Biochemist: The target is a bacterial stress responsive protein: MLKHIVLWKIKNEFQGVPKYQLIQEFKEKLERLPELISDIIHLQVFVNFEGEGEQFCDICLFSIHADRDSLKRYDAHPEHQKVLSFAKNIVTERRVVDALS

The starting design is a 67-residue minibinder: SNKEERNQFILNIMDIILDILVENPDLSEEYRQFLLAILEKVFRVAEESGDPELMEKIYEIIKRKLQ

Folding the sequences together gives this model.
């Protein structure tokens, strides 16, 4: 099993949309991915709703994939790419950790 | 409430990160140091909240994971 953690910081505002709504929209898009991408064994999204100010992390994704090839297929999947296109507009920092276990 | 959601975020992140650190002794030093840095920041946020129930839950997670 491969464990995948992604941590993001989110803009305070984008095109008139406040941070808390940006976070909620991103969370909803991420949470739909298990229905659309078979390479996801498990996916959880965690949000920090206190965070209009400086936080170390505003939103975290934890997912489990079968192996590195499964993660690569997830990364390249059209539905994942749609979520990345949305995320590029609102993310100020992204950090990733992958761990085999 | 916003405090409850923040507290749950803190607890979830610590639980997952500690699991990865314990289960993966061969983790790269770069990843290990990054995960440790996040744990430190999360712990500091929890300490600064002044919420004794949150700190008790954090202590319980740490004790369970590191035994």
């Amino acid at each position: 099993m491969l464990k995948h953690i992604v941590l993001w910081k989110i803009k305070n505002e984008f095109q008139g949309v406040p941070k808390y709504q940006l976070i909620q929209e991103f969370k909803e898009k991420l949470e739909r991915l298990p229905e659309l991408i078979s390479d996801i064994i498990h996916l959880q999204v965690f949000v920090n709703f206190e965070g209009e100010g400086e936080q170390f992390c505003d939103i975290c994704l934890f997912s489990i994939h079968a192996d590195r090839d499964s993660l690569k297929r997830y990364d390249a999947h059209p539905e994942h790419q749609k979520v990345l296109s949305f995320a590029k507009n609102i993310v100020t920092e992204r950090r990733v950790v992958d761990a085999l276990s | 409430s916003n405090k409850e959601e923040r507290n749950q975020f803190i607890l979830n992140i610590m639980d997952i990160i500690l699991d990865i650190l314990v289960e993966n002794p061969d983790l790269s030093e770069e990843y290990r140091q990054f995960l440790l840095a996040i744990l430190e920041k999360v712990f500091r946020v929890a300490e600064e909240s002044g919420d004794p129930e949150l700190m008790e839950k954090i202590y319980e997670i740490i004790k369970r994971k590191l035994q």

How does it sit?

Structural biologist: All the structures and outcomes here are predicted, not measured. Two binder helices lie against the target's sheet. On helix 1, F9, I13, I16 and I20 cover a hydrophobic patch that includes target I5, F46, C60 and F62. On helix 2, F34, L35 and I38 cover target L7 and V97, while K41, V42 and V45 gather around the target's loop residue F56. This is our first baseline.

Biochemist: Does binding survive the binder mutations E5D, F9I and I16R intact?

Structural biologist: No, it is predicted to weaken. In the baseline, E5 rests on target F49, and F9 and I16 both meet target F46. The variant cannot be placed reliably. Losing a ring and putting a charge among nonpolar residues could both hurt, but this trial doesn't separate the mutations.

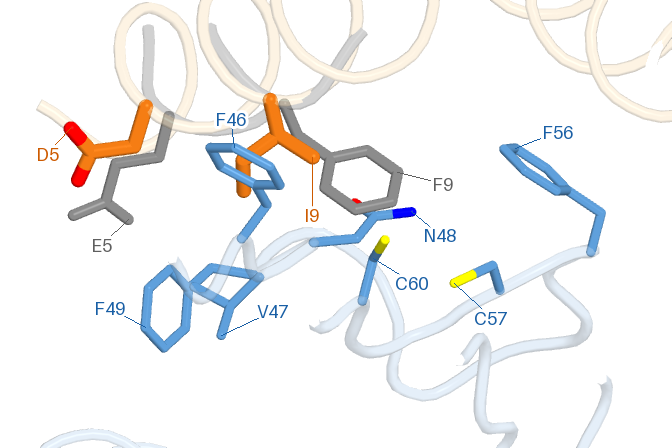
F9I and E5D laid onto the baseline pose near target F46, F49 and F56, with old side chains gray, new ones orange and target residues blue. Here and below, any dashes link polar atoms that lie close in one sampled model; the description keeps to bonds found in a majority of the models.

Biochemist: Is the F9Y variant a stronger or weaker binder than the baseline?

Structural biologist: Weaker, by prediction. F9 nestles among target F46, V47, N48, F56 and C57, and with tyrosine no clear binding mode emerges. Only a hydroxyl is added, so I infer that the site lacks room or a polar partner for it.

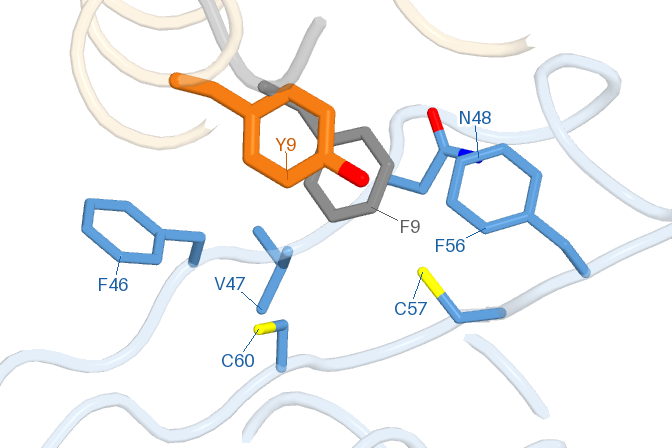
F9Y beside target F46, V47, N48, F56 and C57.

Biochemist: Is E5R with N12P and L27A a gain or a loss for binding?

Structural biologist: Seemingly a loss, as modelled. Originally E5 meets target F49, N12 meets target F46, and loop residue L27 grazes target A99. The new contacts are uncertain. Proline lacks the backbone NH a helix needs and may disrupt helix 1, though either other mutation could contribute.

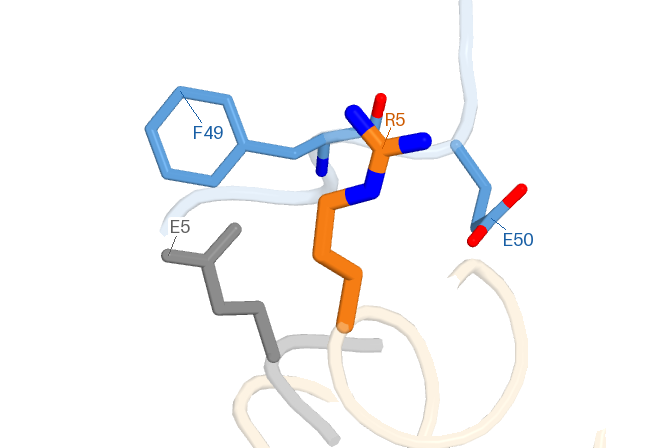
E5R laid onto the baseline pose beside target F49 and E50.

Biochemist: Would N24E strengthen the binder's grip?

Structural biologist: No, predicted binding stays roughly where it was. N24, in the loop after helix 1, only brushes the target's last residues. Glutamate forms a salt bridge with target K3, lies against A99 and S101, and hydrogen bonds to S101. The cost of taking water from the charge may offset those contacts.

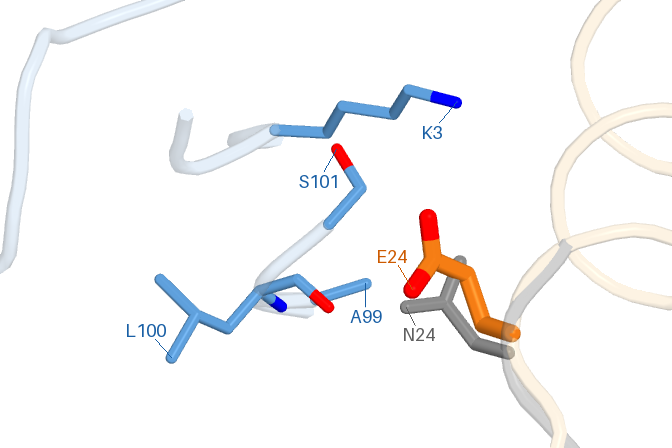
N24E with target K3, A99, L100 and S101.

Biochemist: Does binding survive F34E intact?

Structural biologist: Yes, it is predicted to stay intact. F34 covers target L7, R95 and V97, whereas glutamate keeps only V97. Binder E5 also leaves target F49, and binder K41 comes near the like charge of target R95. These contacts don't explain the tolerance, but the ring appears dispensable.

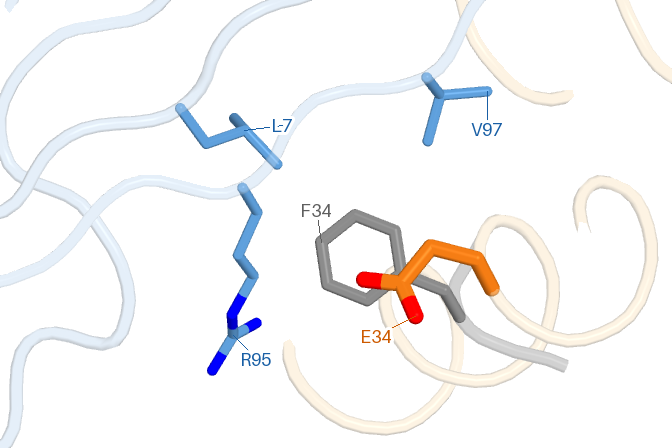
F34E facing target L7, R95 and V97.

Biochemist: Is the variant with E5L and L35F stronger or weaker than the baseline?

Structural biologist: Weaker, in the prediction. E5 touches target F49 and L35 touches target V97 beforehand, and afterwards the binder's position is unresolved. A rigid ring may crowd helix 2 against the sheet, but I cannot separate that from E5L.

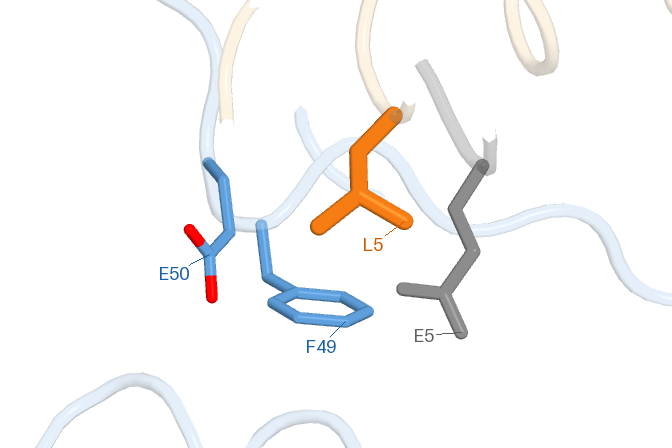
E5L near target F49 and E50.

Biochemist: Would you call F9W a gain or a loss?

Structural biologist: Seemingly a loss in computed binding. Phenylalanine's fit among target F46, F56 and their neighbours gives way to an uncertain placement. Tryptophan, like tyrosine, is larger and adds a polar group, which suggests that being aromatic is not enough here.

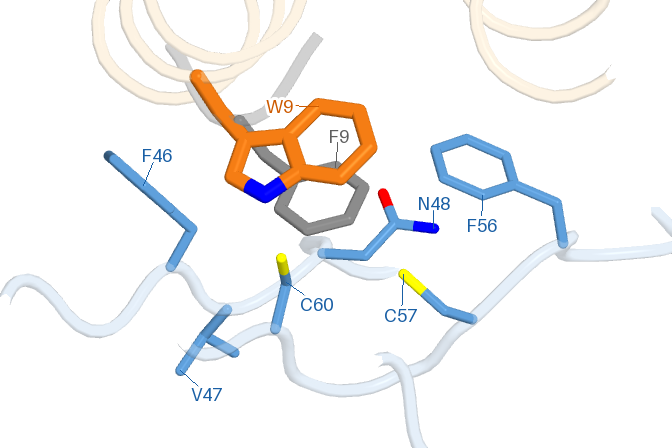
F9W beside target F46, V47, N48, F56 and C57.

Biochemist: Would E23Y, N24F and F34D together strengthen the grip?

Structural biologist: No, they are predicted to weaken it. They remove the charge that pairs E23 with target K3, add bulk near target A99, and put a short acid where F34 covers target L7 and V97. With no dependable structure for the variant, the cause stays open.

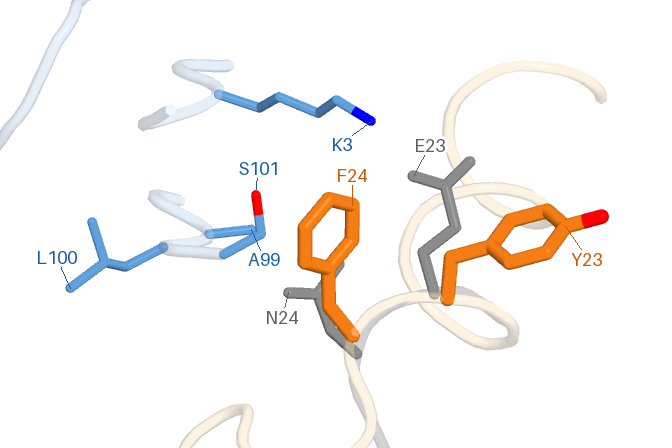
N24F and E23Y with target K3, A99, L100 and S101.

Biochemist: Does binding survive E23D intact?

Structural biologist: Yes, intact as modelled. Aspartate is a carbon shorter than glutamate but still makes the salt bridge to target K3, so either reach seems adequate.

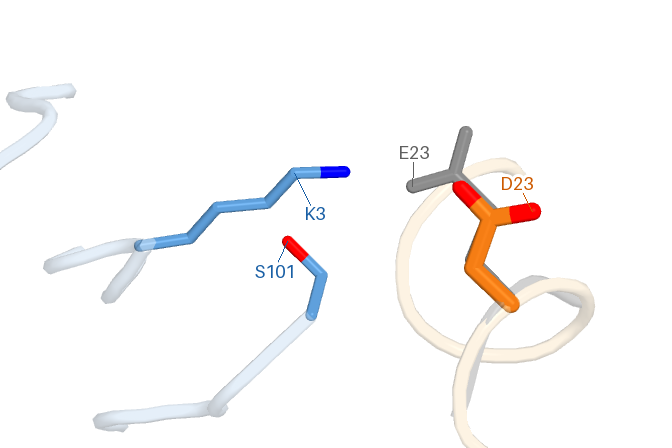
E23D near target K3 and S101.

Biochemist: Does L35I make a stronger or weaker binder?

Structural biologist: A weaker one, by prediction. Leucine sits against target V97, while the isoleucine variant has no trustworthy placement. The two are equal in size, so shape is the likely issue: isoleucine branches next to the backbone, which can strain a helix or alter its packing.

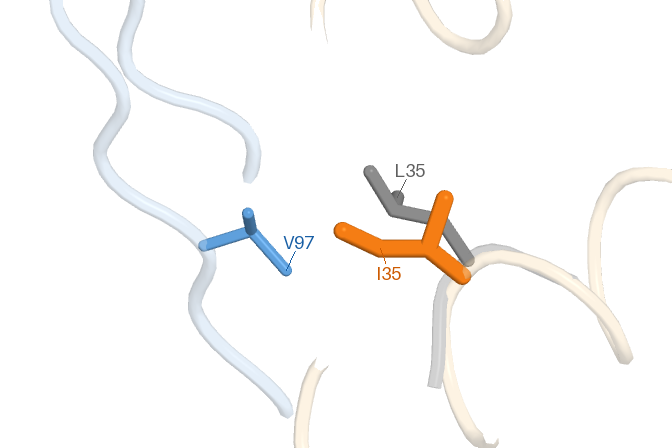
L35I opposite target V97.

Biochemist: Is I13R with N24D and F34P a gain or a loss?

Structural biologist: Seemingly a loss, as computed. In the baseline, I13 lies on target C60, N24 skims the target's end, and F34 covers target L7, R95 and V97. Where the variant sits is unclear. A buried arginine and a proline in helix 2 are both plausible causes, neither tested alone.

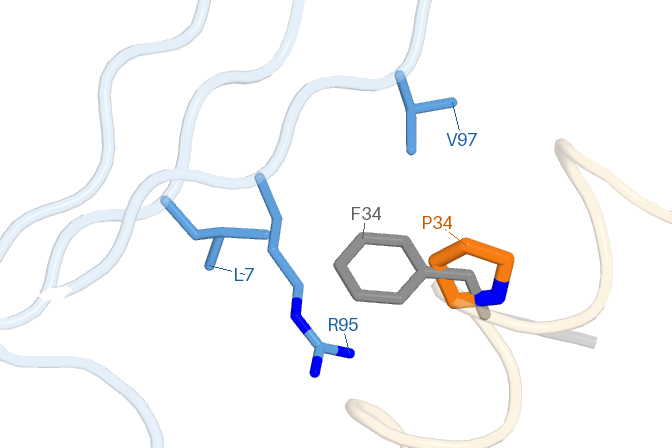
F34P laid onto the baseline pose by target L7, R95 and V97.

Biochemist: Would K3T, N24S and I38V strengthen the binder's grip?

Structural biologist: Yes, predicted binding strengthens greatly, and this becomes the baseline. Where N24 made glancing contact, S24 hydrogen bonds to the backbone of target L100. V38 keeps target L7 but gives up F56, and binder E5 loosens from target F49. Binder position 3 has no lasting target contact either way. The hydrogen bond and trimmer valine may seat the binder better, but no single mutation can take the credit.

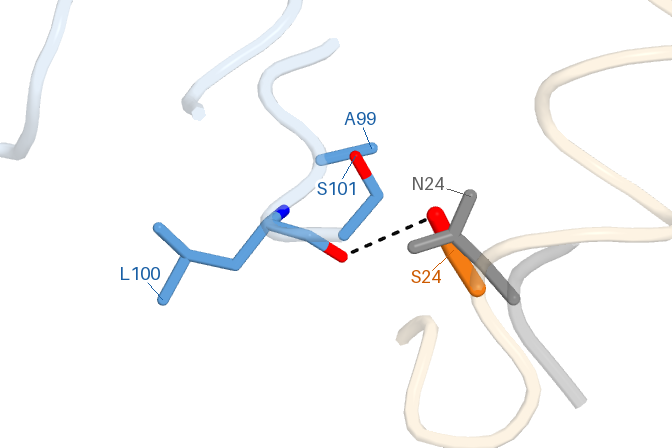
N24S alongside target A99, L100 and S101.

Biochemist: Does binding survive E5Q and Y31D intact?

Structural biologist: Yes, and it is predicted to improve, so both join the baseline. Q5 settles on target F49, which E5 only grazed. Y31 lay on target V97 and D98, whereas D31 keeps V97 and forms a salt bridge with target R95. Charge pairing at the edge of the hydrophobic patch may help, as may the restored packing.

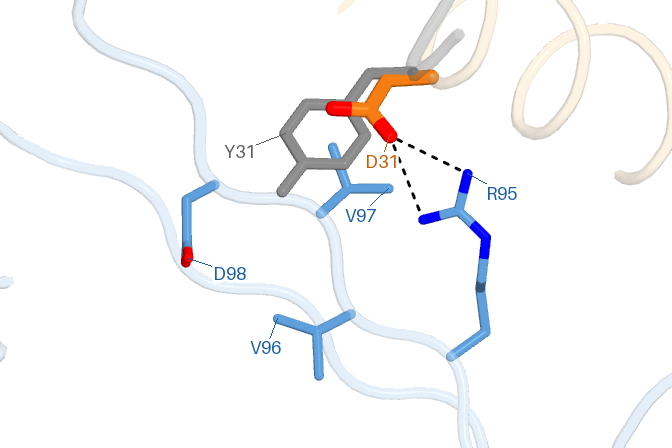
Y31D with target R95, V96, V97 and D98.

Biochemist: Is the variant with N12F, I16F and S24M stronger or weaker than that baseline?

Structural biologist: Far weaker in the prediction, and the binder shifts. Position 12 leaves target F46 for H42, Q44 and F62. Position 16 also leaves F46, reaching target K3, S63 and I64. M24 lies along the target's end without serine's hydrogen bond. Binder D19 gains a salt bridge to target K3, but binder F9 loses target V47, N48 and F56. The combined bulk seems to lever F9 out of its site.

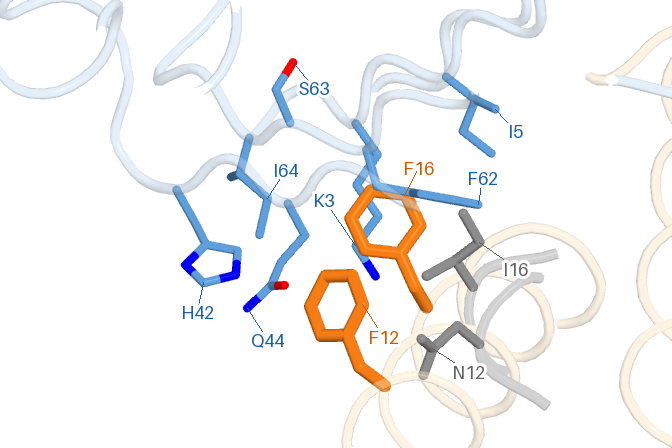
I16F and N12F among target K3, I5, H42, Q44 and F62.

Biochemist: Is E23Y with D31N a gain or a loss?

Structural biologist: Seemingly neither, a wash as modelled. Y23 loses the salt bridge to target K3 and just brushes target L100 and S101, but binder D19 takes over the bridge. N31 stays on target V97 and holds R95 by a hydrogen bond in place of a salt bridge. These replacements may compensate for what is lost.

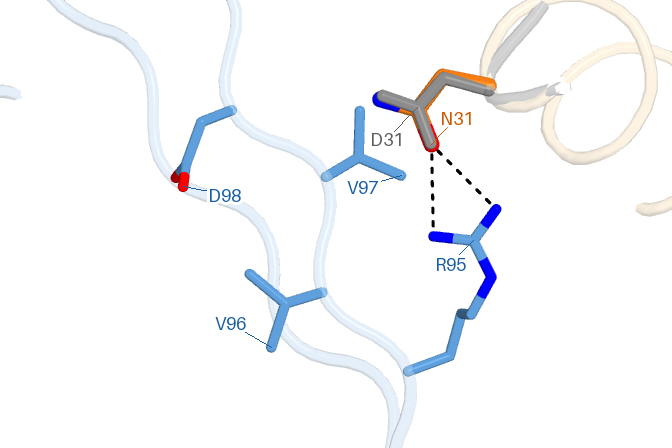
D31N with target R95, V96, V97 and D98.

Biochemist: Would I16V strengthen the grip?

Structural biologist: Yes, it strengthens predicted binding and is carried forward. Valine keeps isoleucine's contacts with target F46 and F62 and drops I5. A lost contact doesn't itself explain a gain, but a smaller nonpolar side chain may let helix 1 lie more comfortably on the sheet.

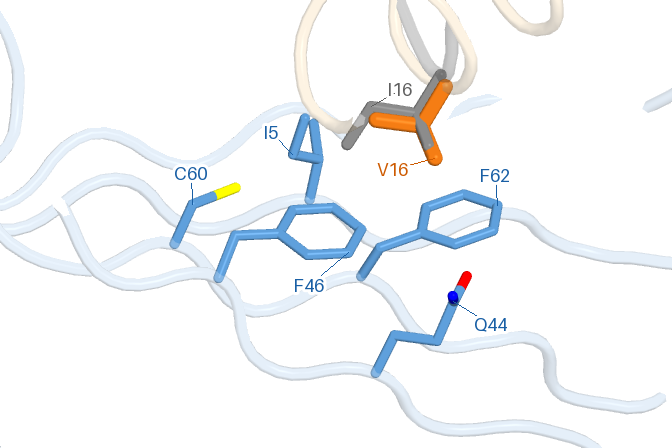
I16V facing target I5, F46 and F62.

Biochemist: Does binding survive K41R, V45A and I58V intact?

Structural biologist: Yes, it is expected to stay about the same. Arginine rests on target F56 as lysine did. A45 gives up only faint contact with target E52 and Q55, and binder position 58, in helix 3, has no steady contact to lose. Binder L27 slips off target A99 without evident cost.

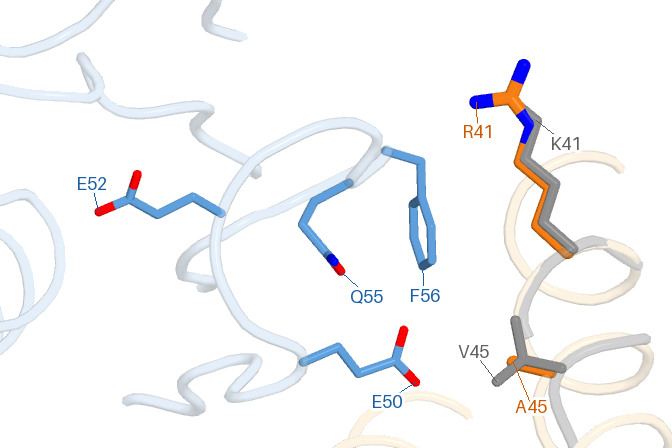
K41R and V45A near target E50, E52, Q55 and F56.

Biochemist: Is the K41N variant stronger or weaker than the baseline?

Structural biologist: Neither, it is predicted to be about on par. Asparagine still meets target F56, while binder L27 again leaves target A99. Position 41 apparently needs neither lysine's length nor its charge.

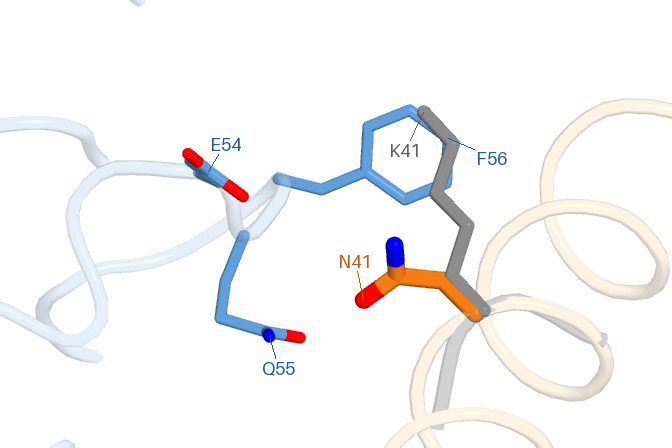
K41N beside target E54, Q55 and F56.

Biochemist: Is K41N together with N2L a gain or a loss?

Structural biologist: Seemingly a wash in computed binding. Position 2 only skims target F49 as either residue. N41 keeps target F56 and adds a hydrogen bond to the backbone of target E54, while binder L27 and V42 lose target A99 and F56 respectively. These changes may cancel, or may each matter little.

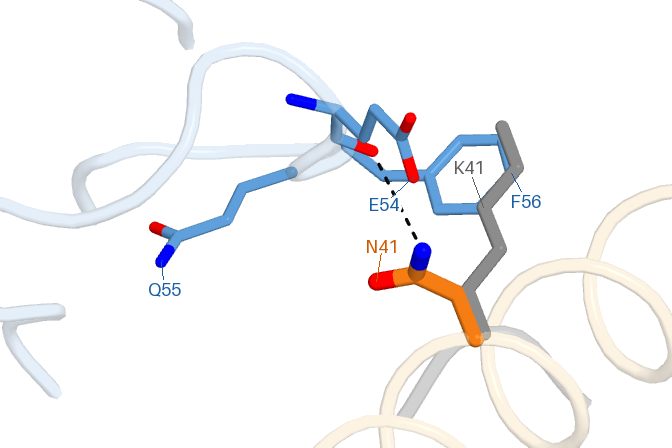
K41N with target E54, Q55 and F56.

Biochemist: Which design comes out best overall?

Structural biologist: The one carrying K3T, E5Q, I16V, N24S, Y31D and I38V. Its interface is modelled with confidence, and it is predicted to bind far better than the start. Its sequence is: SNTEQRNQFILNIMDVILDILVESPDLSEEDRQFLLAVLEKVFRVAEESGDPELMEKIYEIIKRKLQ

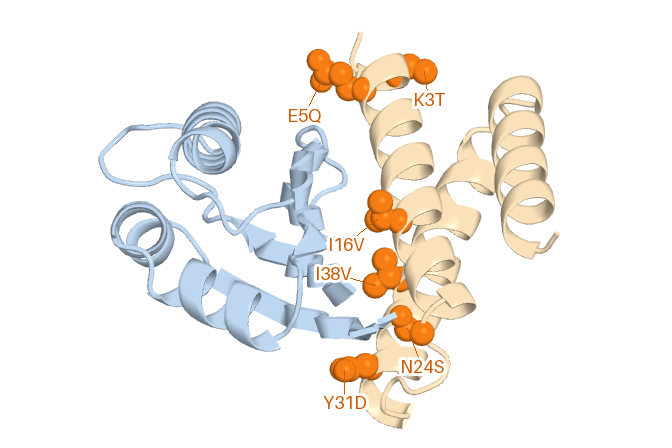
The whole final complex, with the target pale blue, the binder pale orange and side chains that differ from the start as orange spheres.

Biochemist: So what does this target want from a binder?

Structural biologist: The predictions favor a closely fitted hydrophobic centre: phenylalanine at binder position 9 against target F46, V47, N48 and C57, a small valine at 16 against target F46 and F62, and leucine at 35 on target V97. Binder I13, I20 and V38 complete that surface, though their separate contributions are untested.

At the rim they favor short polar residues, with S24 bonding to the backbone of target L100 and D31 pairing with target R95, although each arrives with other mutations. Binder positions 23, 34 and 41 tolerate some variation, and an extra polar contact need not improve predicted binding.

They argue against larger rings at 9 and isoleucine at 35. Less certainly, since these come only in combinations, they also disfavor prolines in the helices, arginine at 13 or 16, and added bulk across 12, 16 and 24.